The binder, a nanobody, covers a surface made mostly of strands and loops on a proteinase inhibitor I42 chagasin domain-containing protein from Mycobacteriaceae. The patch mixes charged side chains and accessible backbone with aromatic and aliphatic groups.

Target sequence: MALSLTERDDGRRIDVRVGDTIELRLPENAPAGYRWGVDSLDERLLELTETYGDYPGATGSAGVACFQLRVRAPGESVLRLDYRRSWEGDAGVLTRFSVEIAASSE

Starting nanobody: EVQLVESGGGVVQPGGSLRLSCAASGFTDNNDAIYWYRQAAGIERELIATIGGGGLIDYVDSVKGRFTISRDNSENTMYLQMNSLRAEDTGLYYCARRTWEPALEIYWGQGTLVTVSS

A model of the two together, with the target as the first chain:
């Protein structure tokens, strides 16, 4: 099954099954230098298969960061993404997005 | 207009406890994510605790097990319970809320000072 998540799902528990795909779409102001990035992903449960930006407007417009994931195994894990400018480490994190992924067998 | 006002900071000995409060006004959506940040002298403001809009609570490793974030929607107030305080916890503590309209914005309080010293 394909699930769609947005910023409105922040802090929720998401029930999924092995084999499901997840598309996560988060608002992003890349022209201002801010990017979403994966901070914590349990590779036993989840596979990050693709990342891309969806910026349909003119240069300097805000858009959407997209993350494609596949559920690989049963279990529970917190998927965490950080929103930051091009800095290293946690000092540059402006905000975070987190969901609890609860995966059951098919 | 939106407003966040922190209180509860003070001076405490190592190992002590403080409870910070953050009163919010002017926000129309109680499902916004809420945060606590801290800033020690000479370093960047650090996100330390989060309640996401769906209720998931998250902490940075340095405060896990010692700090507890919570909210009271009936009083439009959020809290940070800080136990087992250490000298490195000294700093200015800010509450914040993230809104999604008209764009992703983060609203900050003015901060409350926490000093942990003998």
């Amino acid at each position: 099954m394909a699930l769609s998540l947005t910023e409105r799902d922040d802090g929720r528990r998401i029930d999924v099954r092995v084999g499901d795909t997840i598309e996560l779409r988060l608002p992003e102001n890349a022209p201002a230098g801010y990017r979403w990035g994966v901070d914590s992903l349990d590779e036993r449960l989840l596979e990050l298969t693709e990342t891309y930006g969806d910026y349909p407007g003119a240069t300097g417009s805000a858009g959407v960061a997209c993350f494609q994931l596949r559920v690989r195994a049963p279990g529970e894990s917190v998927l965490r993404l950080d929103y930051r400018r091009s800095w290293e480490g946690d000092a540059g994190v402006l905000t975070r997005f987190s969901v609890e992924i609860a995966a059951s067998s098919e | 207009e939106v407003q966040l006002v922190e209180s509860g900071g003070g001076v405490v000995q190592p190992g002590g406890s403080l409870r910070l409060s953050c009163a919010a006004s002017g926000f129309t959506d109680n499902n916004d994510a809420i945060y606590w940040y801290r800033q020690a002298a000479g370093i960047e403001r650090e996100l330390i605790a989060t309640i996401g809009g769906g209720g998931l609570i998250d902490y940075v490793d340095s405060v896990k097990g010692r700090f507890t974030i919570s909210r009271d929607n009936s009083e439009n107030t959020m809290y940070l319970q800080m136990n087992s305080l250490r000298a490195e916890d000294t700093g200015l503590y800010y509450c914040a809320r993230r809104t999604w309209e008209p764009a992703l914005e983060i609203y900050w309080g003015q901060g409350t000072l926490v000093t942990v010293s003998s």

Numbering runs sequentially along each chain, not by an antibody scheme. At the start, CDR2 forms backbone hydrogen bonds with target Asp10 and Gly11, CDR3 stretches from target Glu7 and Arg8 across to Tyr83 and Thr95, and CDR1 reaches target Arg8 and Thr95. The framework rests against target Leu94 and Arg96. All structures and binding effects here are predictions, and experiments might show otherwise. Each step mutates the parent, the best design up to that point.

## Step 1: Proline at 104

With Leu104 to Pro in place, predicted binding is weaker than for the parent. This CDR3 leucine lies against target Tyr83. Proline restricts the backbone and may bend the loop unfavorably in this background, but the variant cannot be placed reliably enough to tell. Leucine stays.

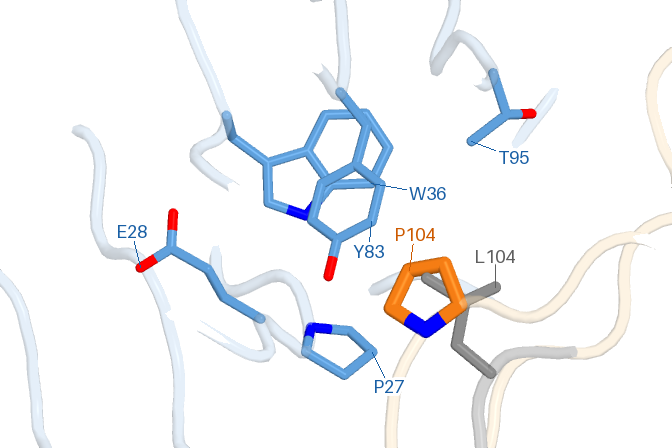
Leu104 to Pro, with the old side chain in gray, the new one in orange, and target residues including Pro27, Trp36 and Tyr83 in blue. The close-ups each come from a single predicted structure, whose polar contacts are dashed; a bond that most other predictions lack is treated as absent in the text.

## Step 2: Leucine at 106

The binder bearing Ile106 to Leu is predicted to underperform the parent. In CDR3, Ile106 meets target Leu94 and Thr95. Moving the branch point may spoil that fit, though the variant yields no dependable complex to inspect.

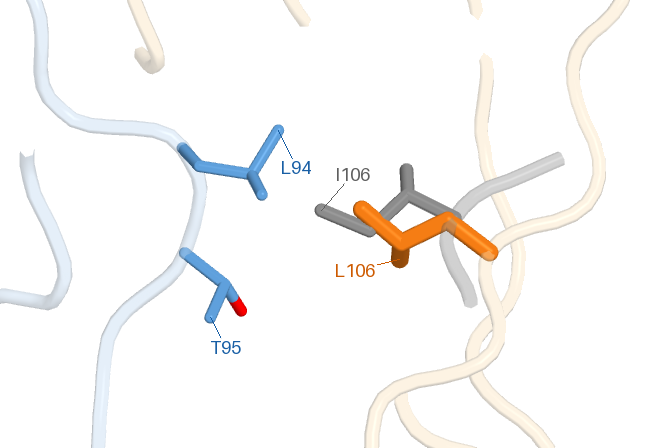
Ile106 to Leu beside target Leu94 and Thr95.

## Step 3: Positions 58, 100 and 104

Under Asp58 to Tyr, Trp100 to Met and Leu104 to Phe, computed affinity goes down, and the binding mode is uncertain. Tyrosine cannot keep the salt bridge from CDR2 to target Arg80. Methionine replaces a broad ring lying against target Glu7, Arg8 and Pro27, and phenylalanine adds bulk by target Tyr83. Any of these could be responsible.

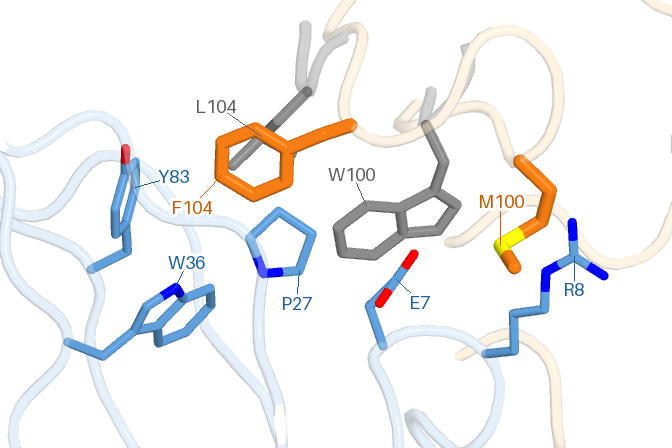
Leu104 to Phe and Trp100 to Met with target Glu7, Arg8, Pro27, Trp36 and Tyr83.

## Step 4: Positions 29, 54 and 106

Relative to the parent, Asp29 to Gln, Gly54 to Leu and Ile106 to Tyr make the modelled interaction weaker. Asp29 in CDR1 pairs with target Arg8, Gly54 in CDR2 bonds to the backbone of target Asp10, and Ile106 touches target Leu94 and Thr95. Lost charge, a stiffer turn and crowding are all plausible causes, with no trustworthy structure to choose among them.

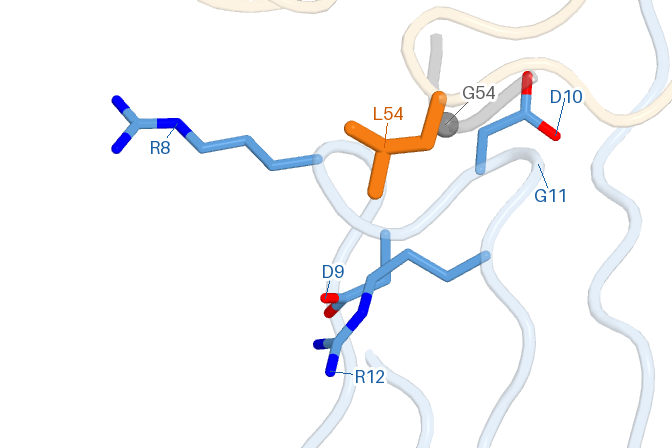
Gly54 to Leu beside the target stretch from Arg8 to Arg12.

## Step 5: Lysine at 101

The binder with Glu101 to Lys is a weaker predicted hit than the parent. This CDR3 glutamate forms a salt bridge with target Arg8, so lysine probably turns attraction into repulsion, although its placement is unresolved. The starting design remains the parent.

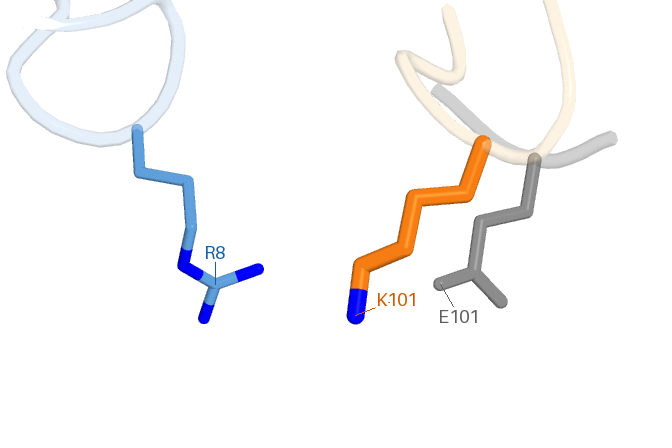
Glu101 to Lys near target Arg8.

## Step 6: Phenylalanine at 100

With Trp100 to Phe in place, predicted binding is about the same as for the parent. The smaller CDR3 ring still meets target Glu7 and Arg8 but gives up target Pro27, which binder Leu104 now reaches. That exchange may explain the even result. The mutation is not carried forward.

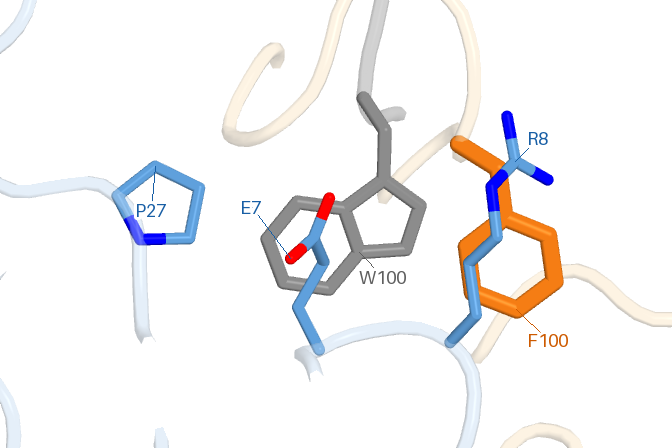
Trp100 to Phe with target Glu7, Arg8 and Pro27.

## Step 7: Leucine at 35

Under Tyr35 to Leu, computed affinity goes up sharply. The CDR1 tyrosine presses against target Thr95 and hydrogen bonds to it, whereas leucine only grazes it. The contacts do not explain the gain; perhaps the smaller side chain lets the surrounding interface settle better. This variant becomes the parent.

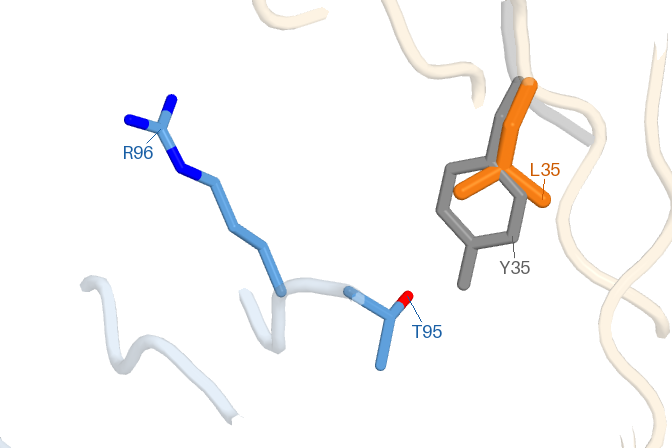
Tyr35 to Leu beside target Thr95 and Arg96.

## Step 8: Histidine at 33

Relative to the parent, Ala33 to His makes the predicted interaction weaker. The CDR1 alanine just brushes target Asp10. Histidine hydrogen bonds to that residue and to the backbone of target Arg96, against which it also leans, but binder Trp108 loses target Leu94. The larger ring may buy local bonds at the expense of the wider fit, and alanine stays.

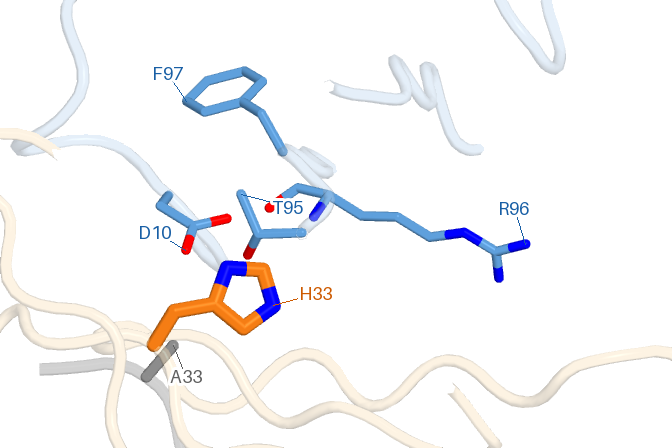
Ala33 to His among target Asp10, Thr95, Arg96 and Phe97.

## Step 9: Valine at 56

The binder with Leu56 to Val is a far weaker predicted hit than the parent. In CDR2, Leu56 makes a backbone hydrogen bond with target Gly11 and nestles against target Gly11, Ser98 and Val99. Valine, shorter and branched nearer the backbone, may fail to span these segments, though no clear binding mode emerges.

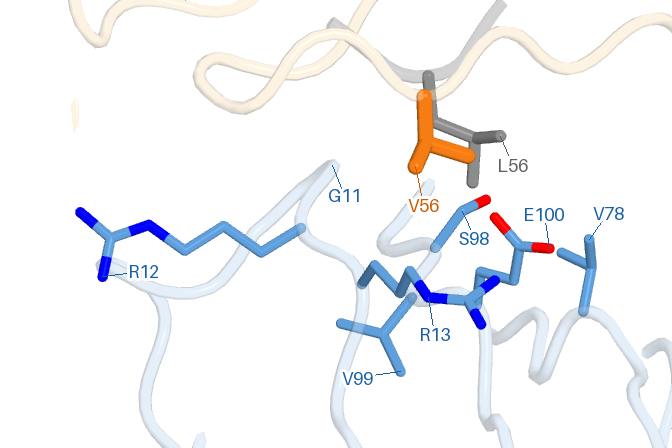
Leu56 to Val with target residues including Gly11, Ser98 and Val99.

## Step 10: Arginine at 100

With Trp100 to Arg in place, modelled binding is much weaker than for the parent, and the complex is poorly defined. In this parent the tryptophan covers target Glu7, Asp10, Pro27 and Trp36. The acidic residues might seem to invite arginine, but the site appears to prefer an aromatic face.

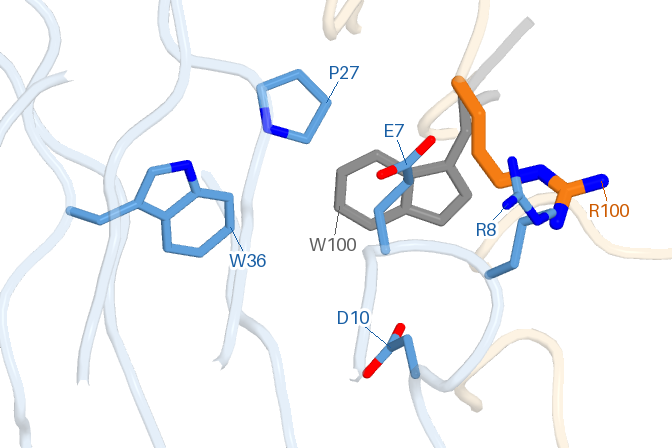
Trp100 to Arg among target Glu7, Arg8, Asp10, Pro27 and Trp36.

## Step 11: Proline at 104 with Leu35

The binder bearing Leu104 to Pro is predicted to outperform the parent. Where leucine meets target Tyr83, proline also reaches target Pro27 and Trp36. Neighboring binder Ala103 gains target Glu28 and Asn29, while binder Asp58 loses some packing against target Arg80.

This same mutation lowers predicted binding in step 1, and the only difference between the two backgrounds is Tyr35 to Leu. Possibly the smaller residue leaves room for the loop shape that proline imposes. Pro104 is carried forward.

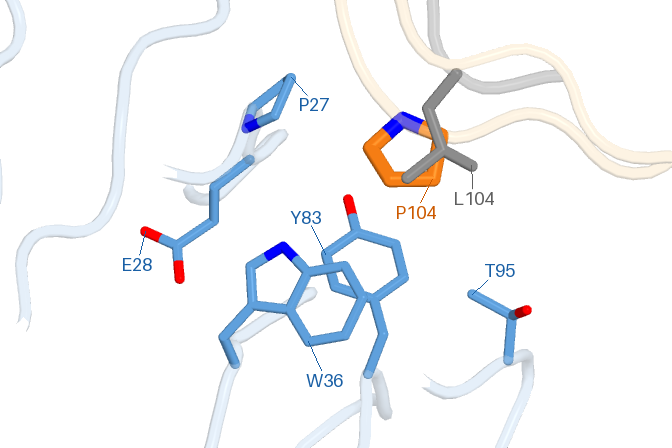
Leu104 to Pro with target Pro27, Glu28, Trp36, Tyr83 and Thr95.

## Step 12: Positions 31, 35 and 104

Under Asn31 to Asp, Leu35 to Tyr and Pro104 to Leu, computed affinity drops steeply. Position 31 in CDR1 loses its faint touch on target Arg8, and Tyr35 regains its hydrogen bond to target Thr95. Leu104 keeps target Tyr83 but trades Pro27 and Trp36 for Thr95. Binder Ala103 leaves target Glu28 and Asn29, and binder Trp100 leaves target Asp10. Undoing both earlier gains is the likely cause, though Asp31 may contribute.

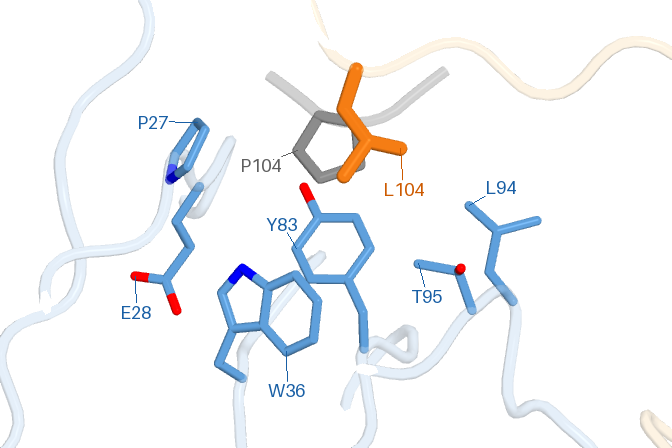
Pro104 to Leu with target residues including Pro27, Trp36, Tyr83 and Thr95.

## Step 13: Positions 31, 52 and 106

Relative to the parent, Asn31 to Trp, Gly52 to Ala and Ile106 to Val make the predicted interaction stronger. In CDR2, Ala52 sits against target Asp10, which glycine only skims. Trp31 finds no lasting partner, and Val106 keeps target Leu94 but loses Thr95.

Elsewhere, binder Gly53 loses its backbone bond to target Asp10, binder Asp32 comes close to that same acid, and binder Leu56 leaves target Val99. These mixed changes do not clearly explain the gain, and no single mutation can take the credit. All three enter the parent.

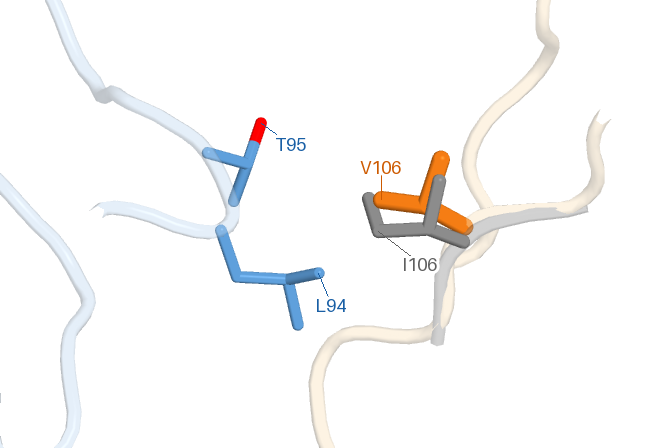
Ile106 to Val beside target Leu94 and Thr95.

## Step 14: Positions 52, 100 and 106

The binder with Ala52 to Ser, Trp100 to Phe and Val106 to Ile is a weaker predicted hit than the parent. Ser52 still meets target Asp10, and Ile106 target Leu94. Phenylalanine, however, misses target Pro27 and Phe97, both of which the tryptophan now reaches, and binder Leu56 loses its backbone bond to target Gly11. Ring size may matter more here than in step 6, but the accompanying mutations leave that open.

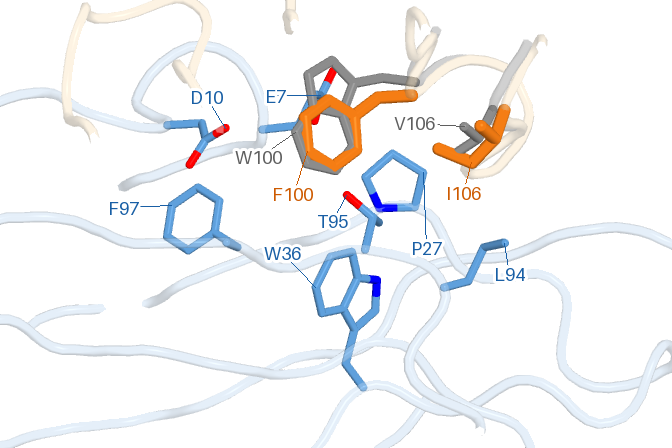
Trp100 to Phe and Val106 to Ile with target residues including Pro27, Trp36, Leu94 and Phe97.

## Step 15: Positions 54, 58 and 100

With Gly54 to Asn, Asp58 to Glu and Trp100 to Val in place, expected binding is far weaker than for the parent, with no convincing docked arrangement. Valine is probably too small to cover the tryptophan's site. The CDR2 mutations could also disturb the backbone bond to target Asp10 and the salt bridge to target Arg80.

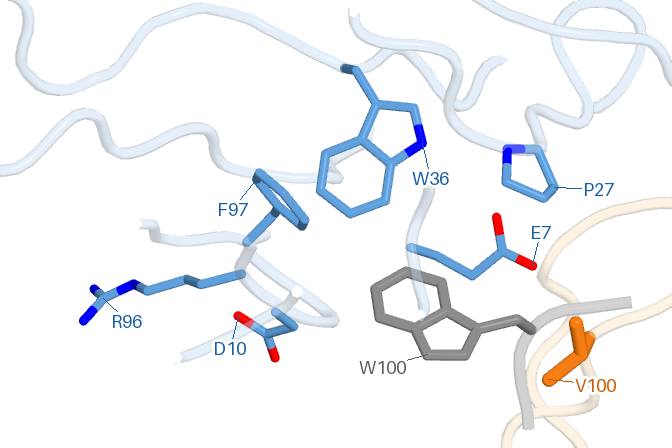
Trp100 to Val among target Glu7, Asp10, Pro27, Trp36, Arg96 and Phe97.

## Step 16: Arginine at 100 with Pro104

The binder bearing Trp100 to Arg is predicted to fall far short of the parent. As in step 10, the variant cannot be positioned with confidence. A flexible, charged side chain seems a poor substitute for an indole lying against target Pro27, Trp36 and Phe97.

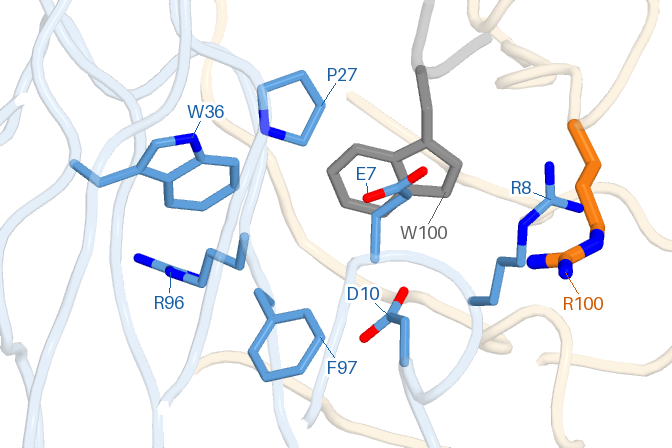
Trp100 to Arg, laid onto the earlier design's pose, with target residues including Glu7, Asp10, Trp36 and Phe97.

## Step 17: Positions 100, 103 and 106

Under Trp100 to Tyr, Ala103 to Leu and Val106 to Ala, computed affinity goes down markedly. Tyrosine brings a hydroxyl to the tryptophan's partly nonpolar site, leucine may crowd target Glu28 and Asn29, and alanine may not reach target Leu94. Without a reliable complex, these remain guesses about three simultaneous CDR3 changes.

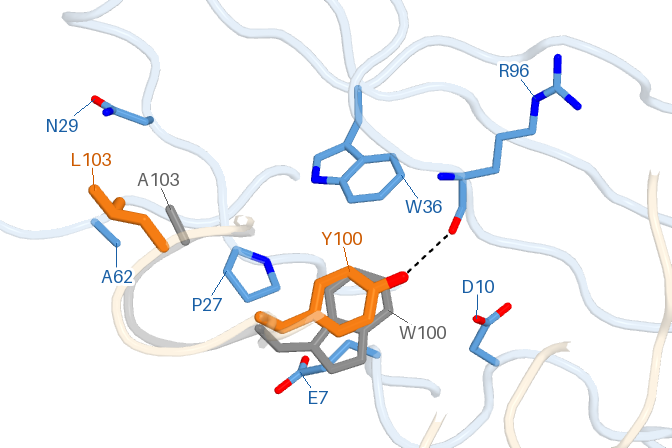
Trp100 to Tyr and Ala103 to Leu with target residues including Asp10, Pro27, Asn29 and Trp36.

## Step 18: Leucine at 104

Relative to the parent, Pro104 to Leu makes the modelled interaction weaker. Leucine keeps target Pro27, Trp36 and Tyr83, and the charges even look more favorable: binder Glu101 pairs with target Arg8, and binder Asp32 is no longer close to target Asp10. Yet binder Ala103 loses target Glu28 and Asn29, suggesting that proline helps by positioning its neighbor. Proline stays.

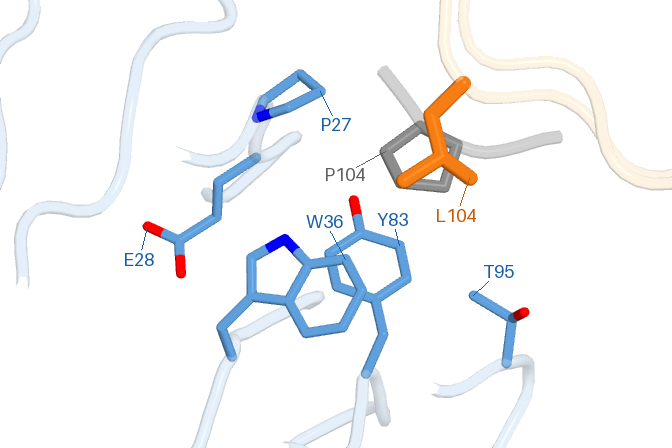
Pro104 to Leu with target Pro27, Glu28, Trp36, Tyr83 and Thr95.

## The resulting design

The best design is the one from step 13: EVQLVESGGGVVQPGGSLRLSCAASGFTDNWDAILWYRQAAGIERELIATIAGGGLIDYVDSVKGRFTISRDNSENTMYLQMNSLRAEDTGLYYCARRTWEPAPEVYWGQGTLVTVSS

It carries Asn31 to Trp, Tyr35 to Leu, Gly52 to Ala, Leu104 to Pro and Ile106 to Val. Its predicted binding is far stronger than that of the start, with moderate confidence in the modelled interface.

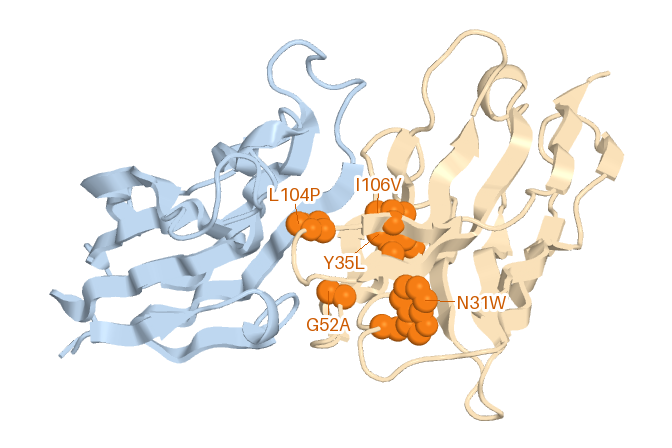
The whole final complex, with the target in pale blue, the binder in pale orange and side chains that differ from the start as orange spheres.

## What this target wants

The predictions favor a broad aromatic side chain at binder position 100, covering target Glu7, Asp10, Pro27, Trp36 and Phe97. Tryptophan fills that role, although phenylalanine matches it in the starting background. They favor leucine over tyrosine at 35 and, with that leucine present, proline at 104, with Ala103 lying against target Glu28 and Asn29. Trp31, Ala52 and Val106 are supported only as a set.

In CDR2, the favored design pairs the backbones of Gly54 and Leu56 with target Asp10 and Gly11, and sets acidic Asp58 opposite target Arg80. Binder Arg98 ties together target Asp10, Thr95 and Arg96, while framework Tyr37, Leu47 and Trp108 line the target strand from Leu94 to Arg96. These last four binder residues are never mutated, so their importance is inferred from contacts alone.

The predictions argue most strongly against arginine at 100 and valine at 56. In the backgrounds tried, they also disfavor histidine at 33, lysine at 101 and leucine at 106. On this surface they tend to reward side chains that fit together, and an extra hydrogen bond or salt bridge is no assurance of a gain.